# A minibinder against immunity protein 53

## The starting design and its footing

We began with a helical minibinder of 89 residues, set against immunity protein 53 of a polymorphic toxin system from Flavobacteriaceae.

The starting design: GVEELERVVDALIEALRQAGDDEELAIIILRALGGVIEELLREAAAAGGARRHEINRRIRKHRRRVHVTADKYKRNPEVMAIIEEHFLV

The target: MEPLDYNGFLKTLAEENPSEKWPASIQSLWFDAQGNWEASHNIAQDIHDNTGSWIHAYLHRKEGDDWNAGYWYGKAGRPFPKISLGEEFKQLVLFVLETDFPKQ

In silico complex, binder last:
């Protein structure tokens, strides 16, 4: 099942696993949505670009480590968010679907 | 073992807390803490399974304790390099 938009991404959570064909960024967010912070973090820490840094920052904000989160938001080129964690998660999913997933 | 390494972490964090304005001492302590974290990572890898996950969770808590304690030195670029290498992961 290919996630085409946010609701499509949510439908993939009914699957037992993310697709190995998905970009690592989507797989990381999929594990976070399943409540598996550690699997999400392990994937995100190996994504060496602005997207990986943003997911990495979000995960540390989620666990309450704002100093570490702030470092990674800086690496992502983003300010520390003022929105809720749930709203940031949705923004992250929308961003990676637009930027990392093949559109055609 | 892991518990002995964690006692070393506790002692080094206390030494770091007591270093005050002595940034050269803080750097020495932070490098030692980095080495102990590396030893704990090796212990986690060797343990495997549920024990590995438990040790990794404890390592994350130690890393947080260290970079919070070292916050007052973050303007020092050598301190920040050590923090980036071992404690902001």
């Amino acid at each position: 099942m290919e996630p085409l938009d946010y609701n499509g991404f949510l439908k993939t959570l009914a699957e037992e696993n993310p697709s190995e064909k998905w970009p690592a960024s989507i797989q990381s967010l999929w594990f976070d949505a399943q409540g598996n912070w550690e699997a999400s973090h392990n994937i995100a820490q190996d994504i060496h670009d602005n997207t990986g840094s943003w997911i990495h920052a979000y995960l540390h904000r989620k666990e309450g480590d704002d100093w570490n989160a702030g470092y990674w938001y800086g690496k992502a080129g983003r300010p520390f968010p003022k929105i809720s964690l749930g709203e940031e998660f949705k923004q992250l999913v929308l961003f990676v679907l637009e930027t990392d997933f093949p559109k055609q | 073992g892991v518990e002995e390494l964690e006692r070393v972490v506790d002692a080094l964090i206390e030494a770091l807390r007591q270093a005050g304005d002595d940034e050269e001492l803080a750097i020495i302590i932070l490098r030692a803490l980095g080495g102990v974290i590396e030893e704990l990572l090796r212990e986690a890898a060797a343990a495997g399974g549920a024990r590995r996950h438990e040790i990794n969770r404890r390592i994350r808590k130690h890393r947080r304790r260290v970079h919070v304690t070292a916050d007052k030195y973050k303007r020092n670029p050598e301190v920040m390099a050590i923090i980036e290498e071992h404690f902001l992961v």

All structures and binding effects here were predicted by a model, and none was an experimental finding.

The binder sat with helices 3 and 4 facing the target. Its H67, D71, K74, I83 and L88 gathered around target W67, while its M80, E84 and L88 lay against target Y71. Binder R60 and R64 formed salt bridges with target E38 and D65, respectively, and the backbone of the binder's terminal V89 hydrogen-bonded to target H60. Each mutant was made from the best design up to that point, which we will call the parent.

## The C-terminus and the rim of the aromatic patch

The first mutant, V89→Y, gave a predicted loss. Valine had met target H60 through its backbone, and with tyrosine the complex could not be placed reliably. The large ring may have been hard to accommodate at the chain's end.

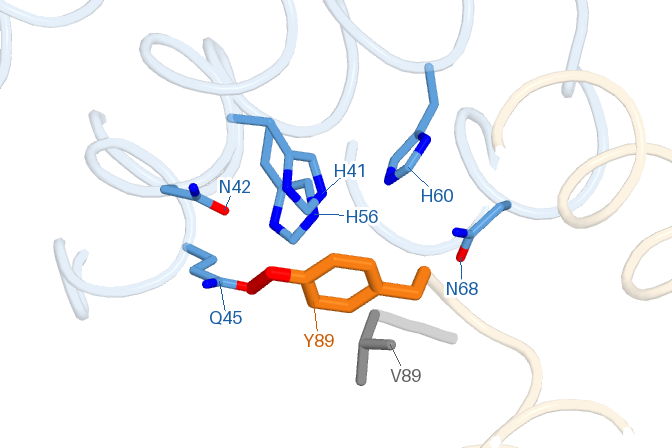
V89→Y near target H41, H56, H60 and N68, with the old side chain in gray, the new one in orange and target residues in blue. Here and below, any dashes link polar atoms that lie close in one sampled model; a bond that most other predictions lack is treated as absent in the text.

R60→Y, H67→I and D71→V together were inferior by the score. These helix 3 substitutions removed the groups that had formed a salt bridge to target E38 and hydrogen bonds to target D65 and W67. The resulting pose was uncertain, and no single substitution could be blamed.

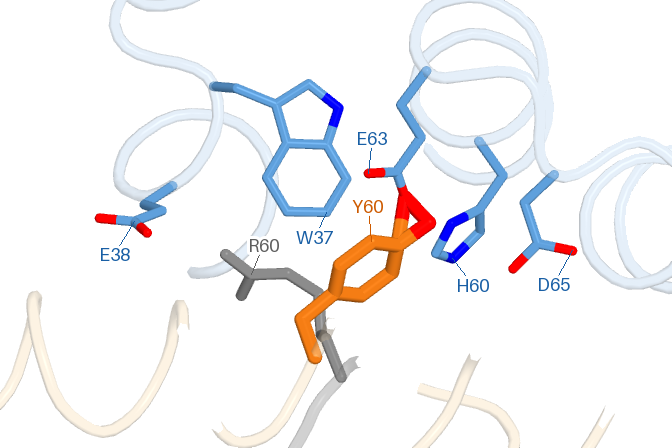
R60→Y among target W37, E38, H60, E63 and D65.

K74→M, in the loop after helix 3, brought a predicted loss. Lysine had rested against target W67. Methionine offered similar length without the charge, so the charge may have mattered, though there was no trustworthy pose to confirm it.

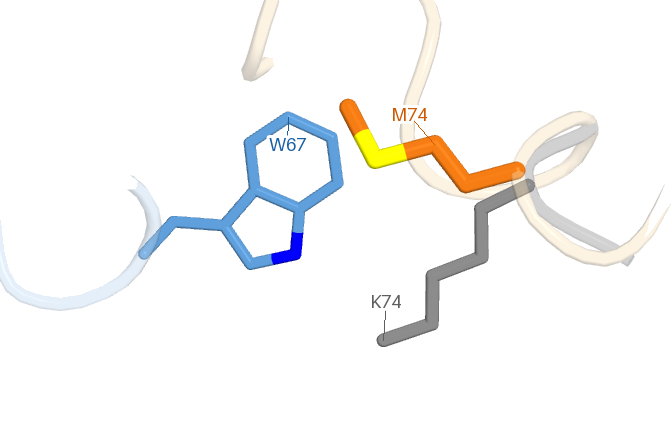
K74→M beside target W67, with the mutant laid onto the parent's pose.

On its own, R60→L was inferior by the score. Arginine had lain against target W37 while pairing with target E38, and leucine's placement was unresolved. A short hydrocarbon cannot form that salt bridge, which suggested a need for reach, charge or both.

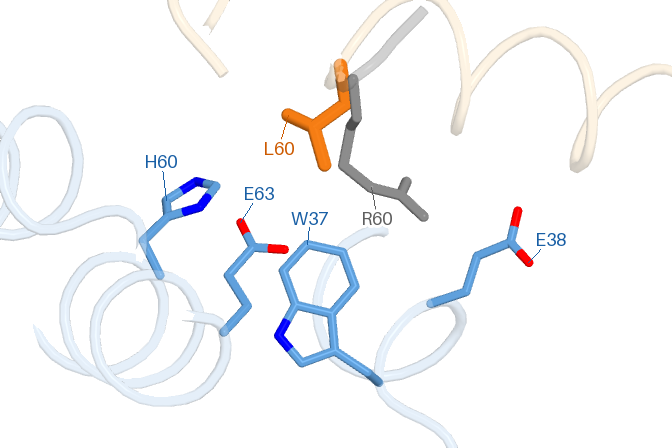
R60→L with target W37, E38, H60 and E63.

Combining R57→G, K74→L and E84→S produced a predicted loss. Binder R57 had no stable partner on the target, whereas K74 and E84 had touched target W67 and Y71. Glycine could have loosened helix 3, and serine could have fallen short of the tyrosine, but the mutant's geometry was too doubtful to say. The starting design remained the parent.

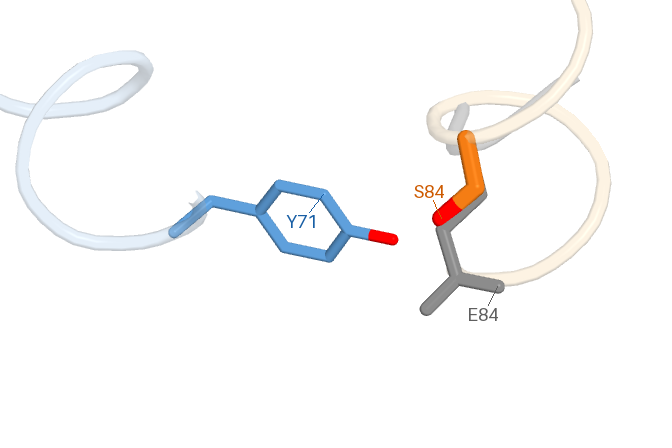
E84→S near target Y71, superimposed on the parent's pose.

## Helices 3 and 4 across target D65, W67 and Y71

H67→Y yielded a predicted gain and became the parent. Histidine had hydrogen-bonded to target D65 and leaned on target W67. Tyrosine kept those interactions, packed against target D65 and N68, and added a hydrogen bond to N68. Its longer, hydroxyl-tipped side chain seemed to suit this partly aromatic, partly polar surface. The backbone of binder V89 also gained a hydrogen bond to target H56.

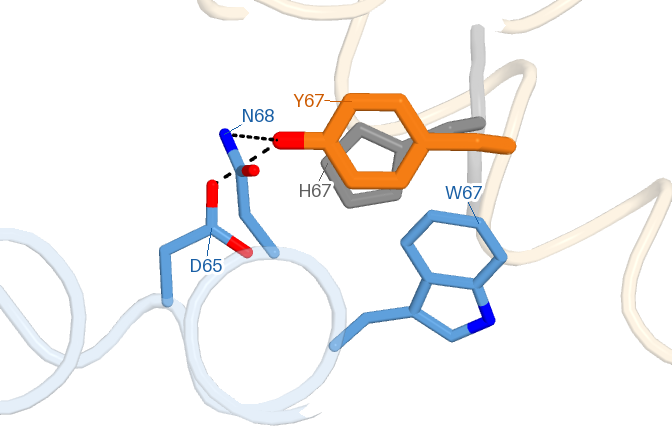
H67→Y against target D65, W67 and N68.

With R60→K, D71→R and E84→D came a large predicted loss. In the parent, these positions had supplied a salt bridge to target E38, along with hydrogen bonds and packing at target W67 and Y71. The mutant found no dependable arrangement. The charge reversal at binder position 71 was chemically the most drastic change, but its effect was not isolated.

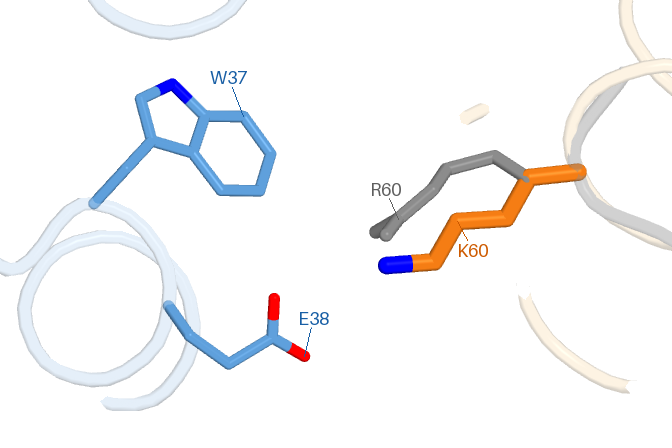
R60→K near target W37 and E38, overlaid on the parent's pose.

E84→Y was far inferior by the score. From helix 4, glutamate had both touched target Y71 and hydrogen-bonded to it. Neighbouring tyrosines can stack, but no credible pose emerged here, perhaps because the site favored a slimmer, flexible hydrogen-bond acceptor.

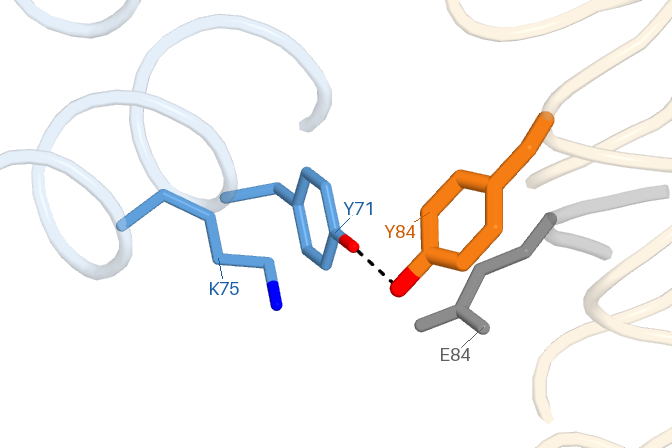
E84→Y alongside target Y71 and K75.

The mutant carrying R64→A, Y67→L and V89→K was superior by the score, and all three substitutions were carried forward. Alanine gave up salt bridges to target E63 and D65 but stayed against D65. Leucine surrendered tyrosine's hydrogen bonds while still covering target W67 and N68. The binder's terminal backbone now bonded to target H41 and H60, where it had bonded to H56 and H60.

Elsewhere, binder H53 gained a hydrogen bond to target E38, and binder R60 a salt bridge to target E63. Binder M80 shifted from target Y71 to W67, and binder E84 lost its packing against Y71. With so much rearranged, the credit belonged to the combination.

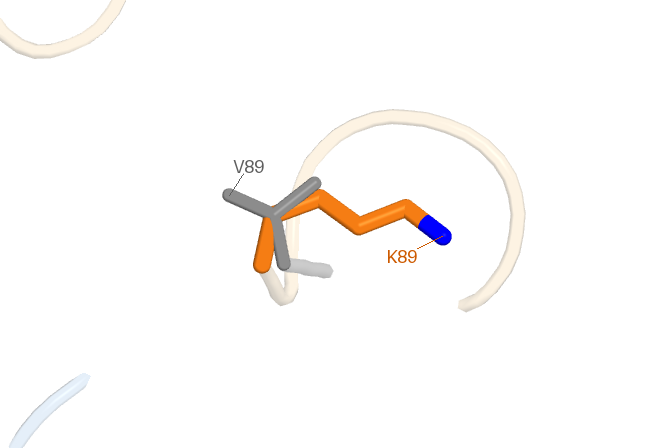
V89→K, with no target residue close enough to be drawn.

## The side chains around target W67

L88→D caused a large predicted loss. This leucine in the binder's tail had nestled against target W67, N68 and Y71, and with aspartate the binding mode became uncertain. A carboxylate is costly to strip of water, and it probably made a poor replacement for hydrocarbon between aromatic rings.

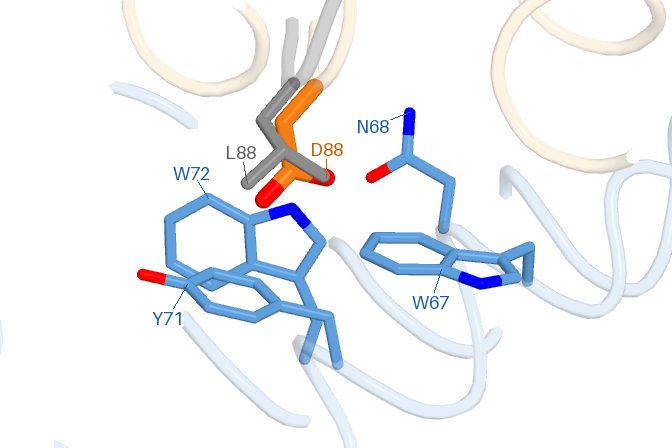
L88→D amid target W67, N68, Y71 and W72, laid onto the parent's pose.

By the score, D71→F was inferior to the parent. Phenylalanine still touched target W67 but lacked aspartate's hydrogen bond to it. Binder K74 and E84 gained packing, while binder A64 lost touch with target D65, binder L88 with target W67, and the backbone of binder F87 lost its bond to target N68. The extra bulk apparently did not compensate for a well-placed polar group.

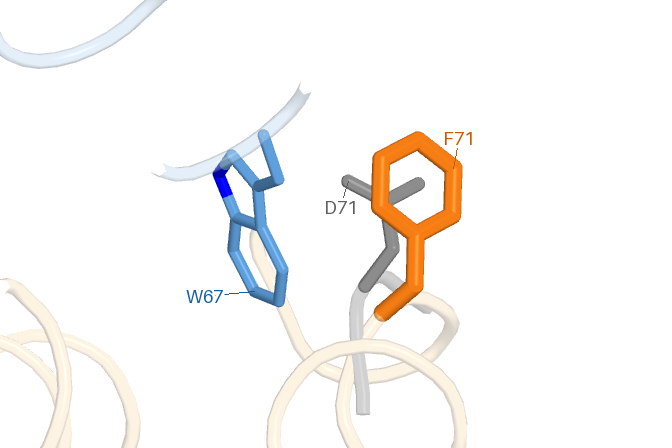
D71→F next to target W67.

For L67→Q, the result was a large predicted loss. Leucine had covered target W67 and N68, whereas glutamine could not be positioned with confidence. A flexible amide presumably offered the tryptophan too little nonpolar surface.

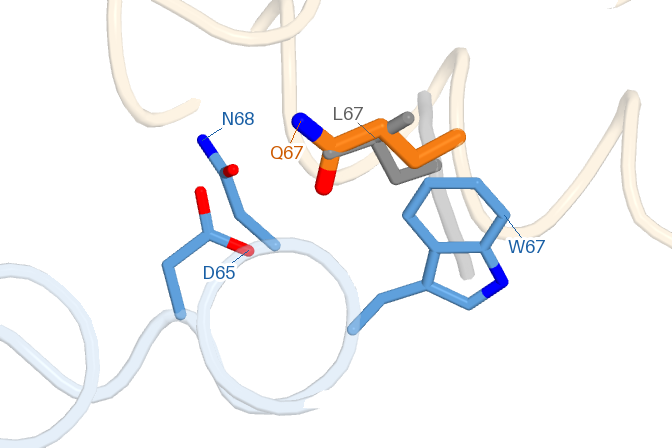
L67→Q with target D65, W67 and N68.

L67→H, a return to the starting residue, was inferior by the score. Histidine recovered the hydrogen bond to target D65 and still lay against W67 and N68, yet binder F87 and L88 both lost their contacts with target N68. Nonpolar packing that left the tail undisturbed seemed to be worth more than that bond.

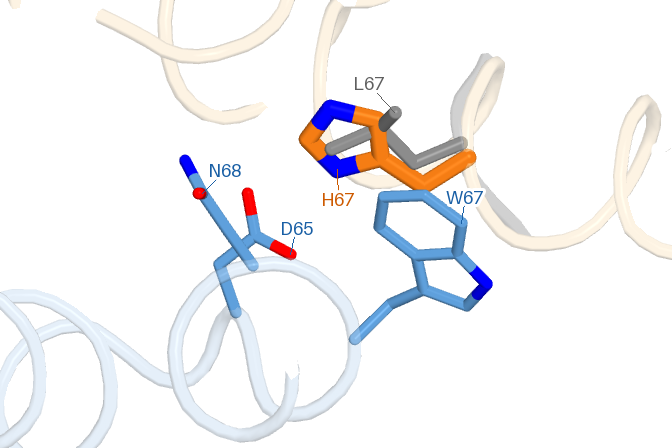
L67→H facing target D65, W67 and N68.

Together, R60→M, L67→V and L88→Y were far inferior by the score. Arginine had touched target W37 and paired with E63, and both leucines had covered target W67 and N68. The mutant removed a charge, shortened one nonpolar side chain and enlarged another. Its pose was unreliable, and those effects could not be separated.

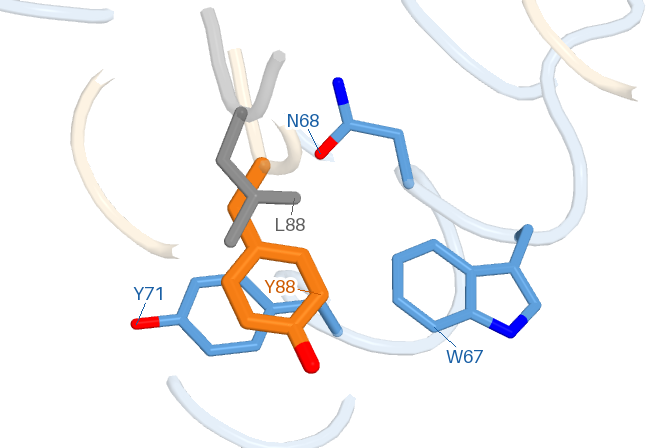
L88→Y by target W67, N68 and Y71.

I83→L, in helix 4, gave a predicted gain and was kept. Isoleucine had packed against target W67, which leucine only grazed, so the direct contact did not explain the result. However, binder K74 now reached target W67, and binder M80 and E84 settled against target Y71. Moving the side chain's branch point may have let these neighbours fit more closely.

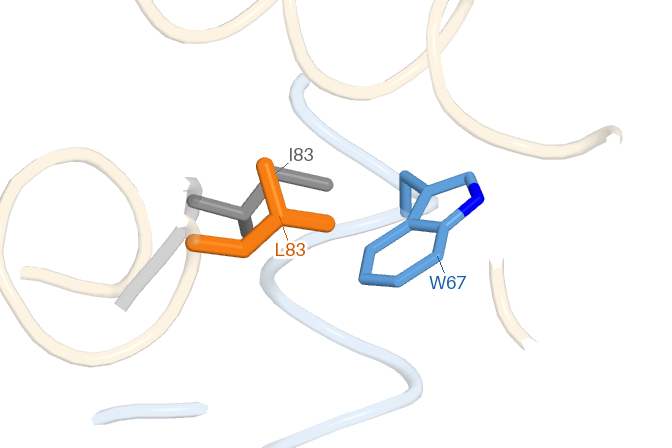
I83→L near target W67.

## The polar edges

K89→G led to a large predicted loss. Lysine's backbone had hydrogen-bonded to target H41, H60 and N68, while glycine merely brushed those residues and target H56 and W72. Backbone bonds can still depend on the side chain, and glycine's freedom probably made the terminus harder to hold in place.

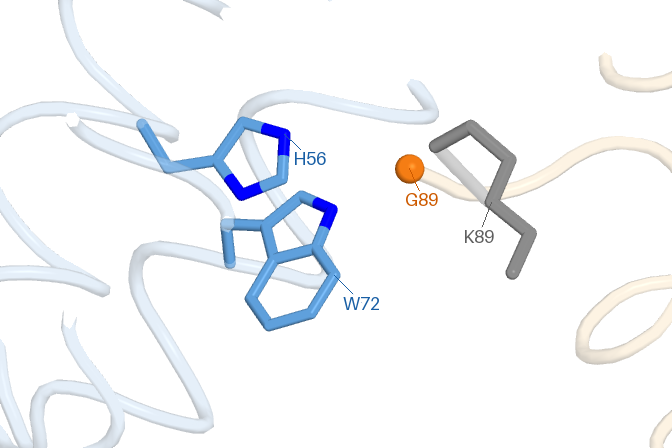
K89→G with target H56 and W72.

H53→S left the score essentially unchanged, and the parent was retained. Serine hydrogen-bonded to target E38 just as histidine had, suggesting that this helix 3 position could do its job without a ring.

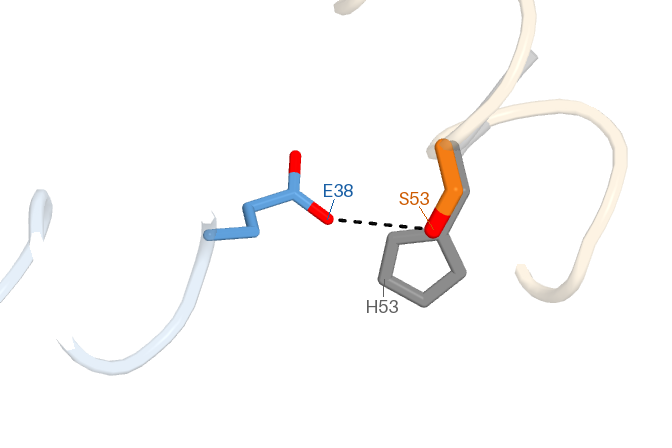
H53→S beside target E38.

A64→E proved inferior by the score. Glutamate still touched target D65, as alanine had, but brought a negative charge close to it. The backbone bonds from binder F87 to target N68 and from binder K89 to target H41 also disappeared. Repulsion between the acids was the likely cause.

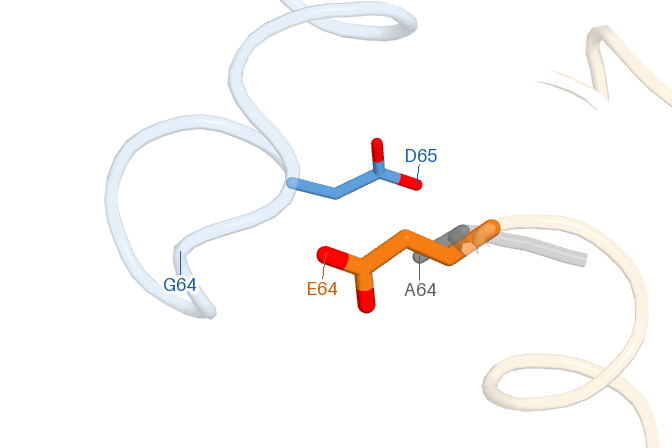
A64→E near target G64 and D65.

## The whole interface

The best design overall was the I83→L mutant, which differed from the start by R64→A, H67→L, I83→L and V89→K. It was far superior to the start by the score, and its interface was predicted with confidence.

Its sequence: GVEELERVVDALIEALRQAGDDEELAIIILRALGGVIEELLREAAAAGGARRHEINRRIRKHRARVLVTADKYKRNPEVMAILEEHFLK

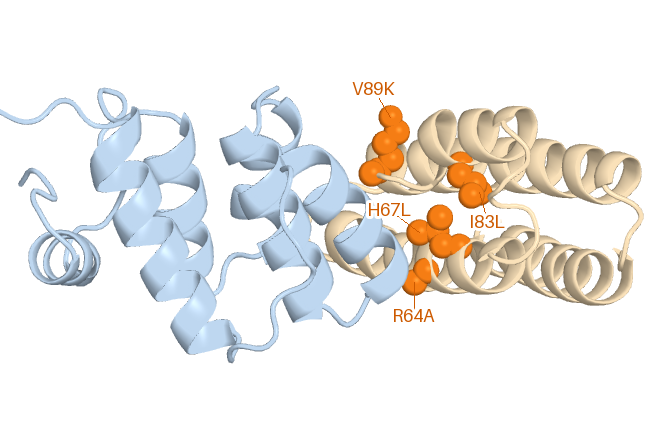
The final complex, with the target in pale blue, the binder in pale orange and the side chains that differ from the start as orange spheres.

So what did this target want? The predictions favored nonpolar cover for target W67 and Y71, supplied by binder L67, M80 and L88, with leucine preferred to isoleucine at nearby position 83. At binder position 67, both leucine and tyrosine outranked histidine.

Around that core, they favored keeping specific polar partners: binder D71 for target W67, binder E84 for target Y71, and binder R60 for target W37 and a nearby acid. Lysine was preferred at binder position 74, and either histidine or serine served at 53. At the terminus, valine and lysine both supported backbone bonds to the target's histidines.

The choices to avoid in the binder, as modelled, were acids at 64 or 88, glutamine at 67, leucine at 60, methionine at 74, phenylalanine at 71, tyrosine at 84, and glycine or tyrosine at 89.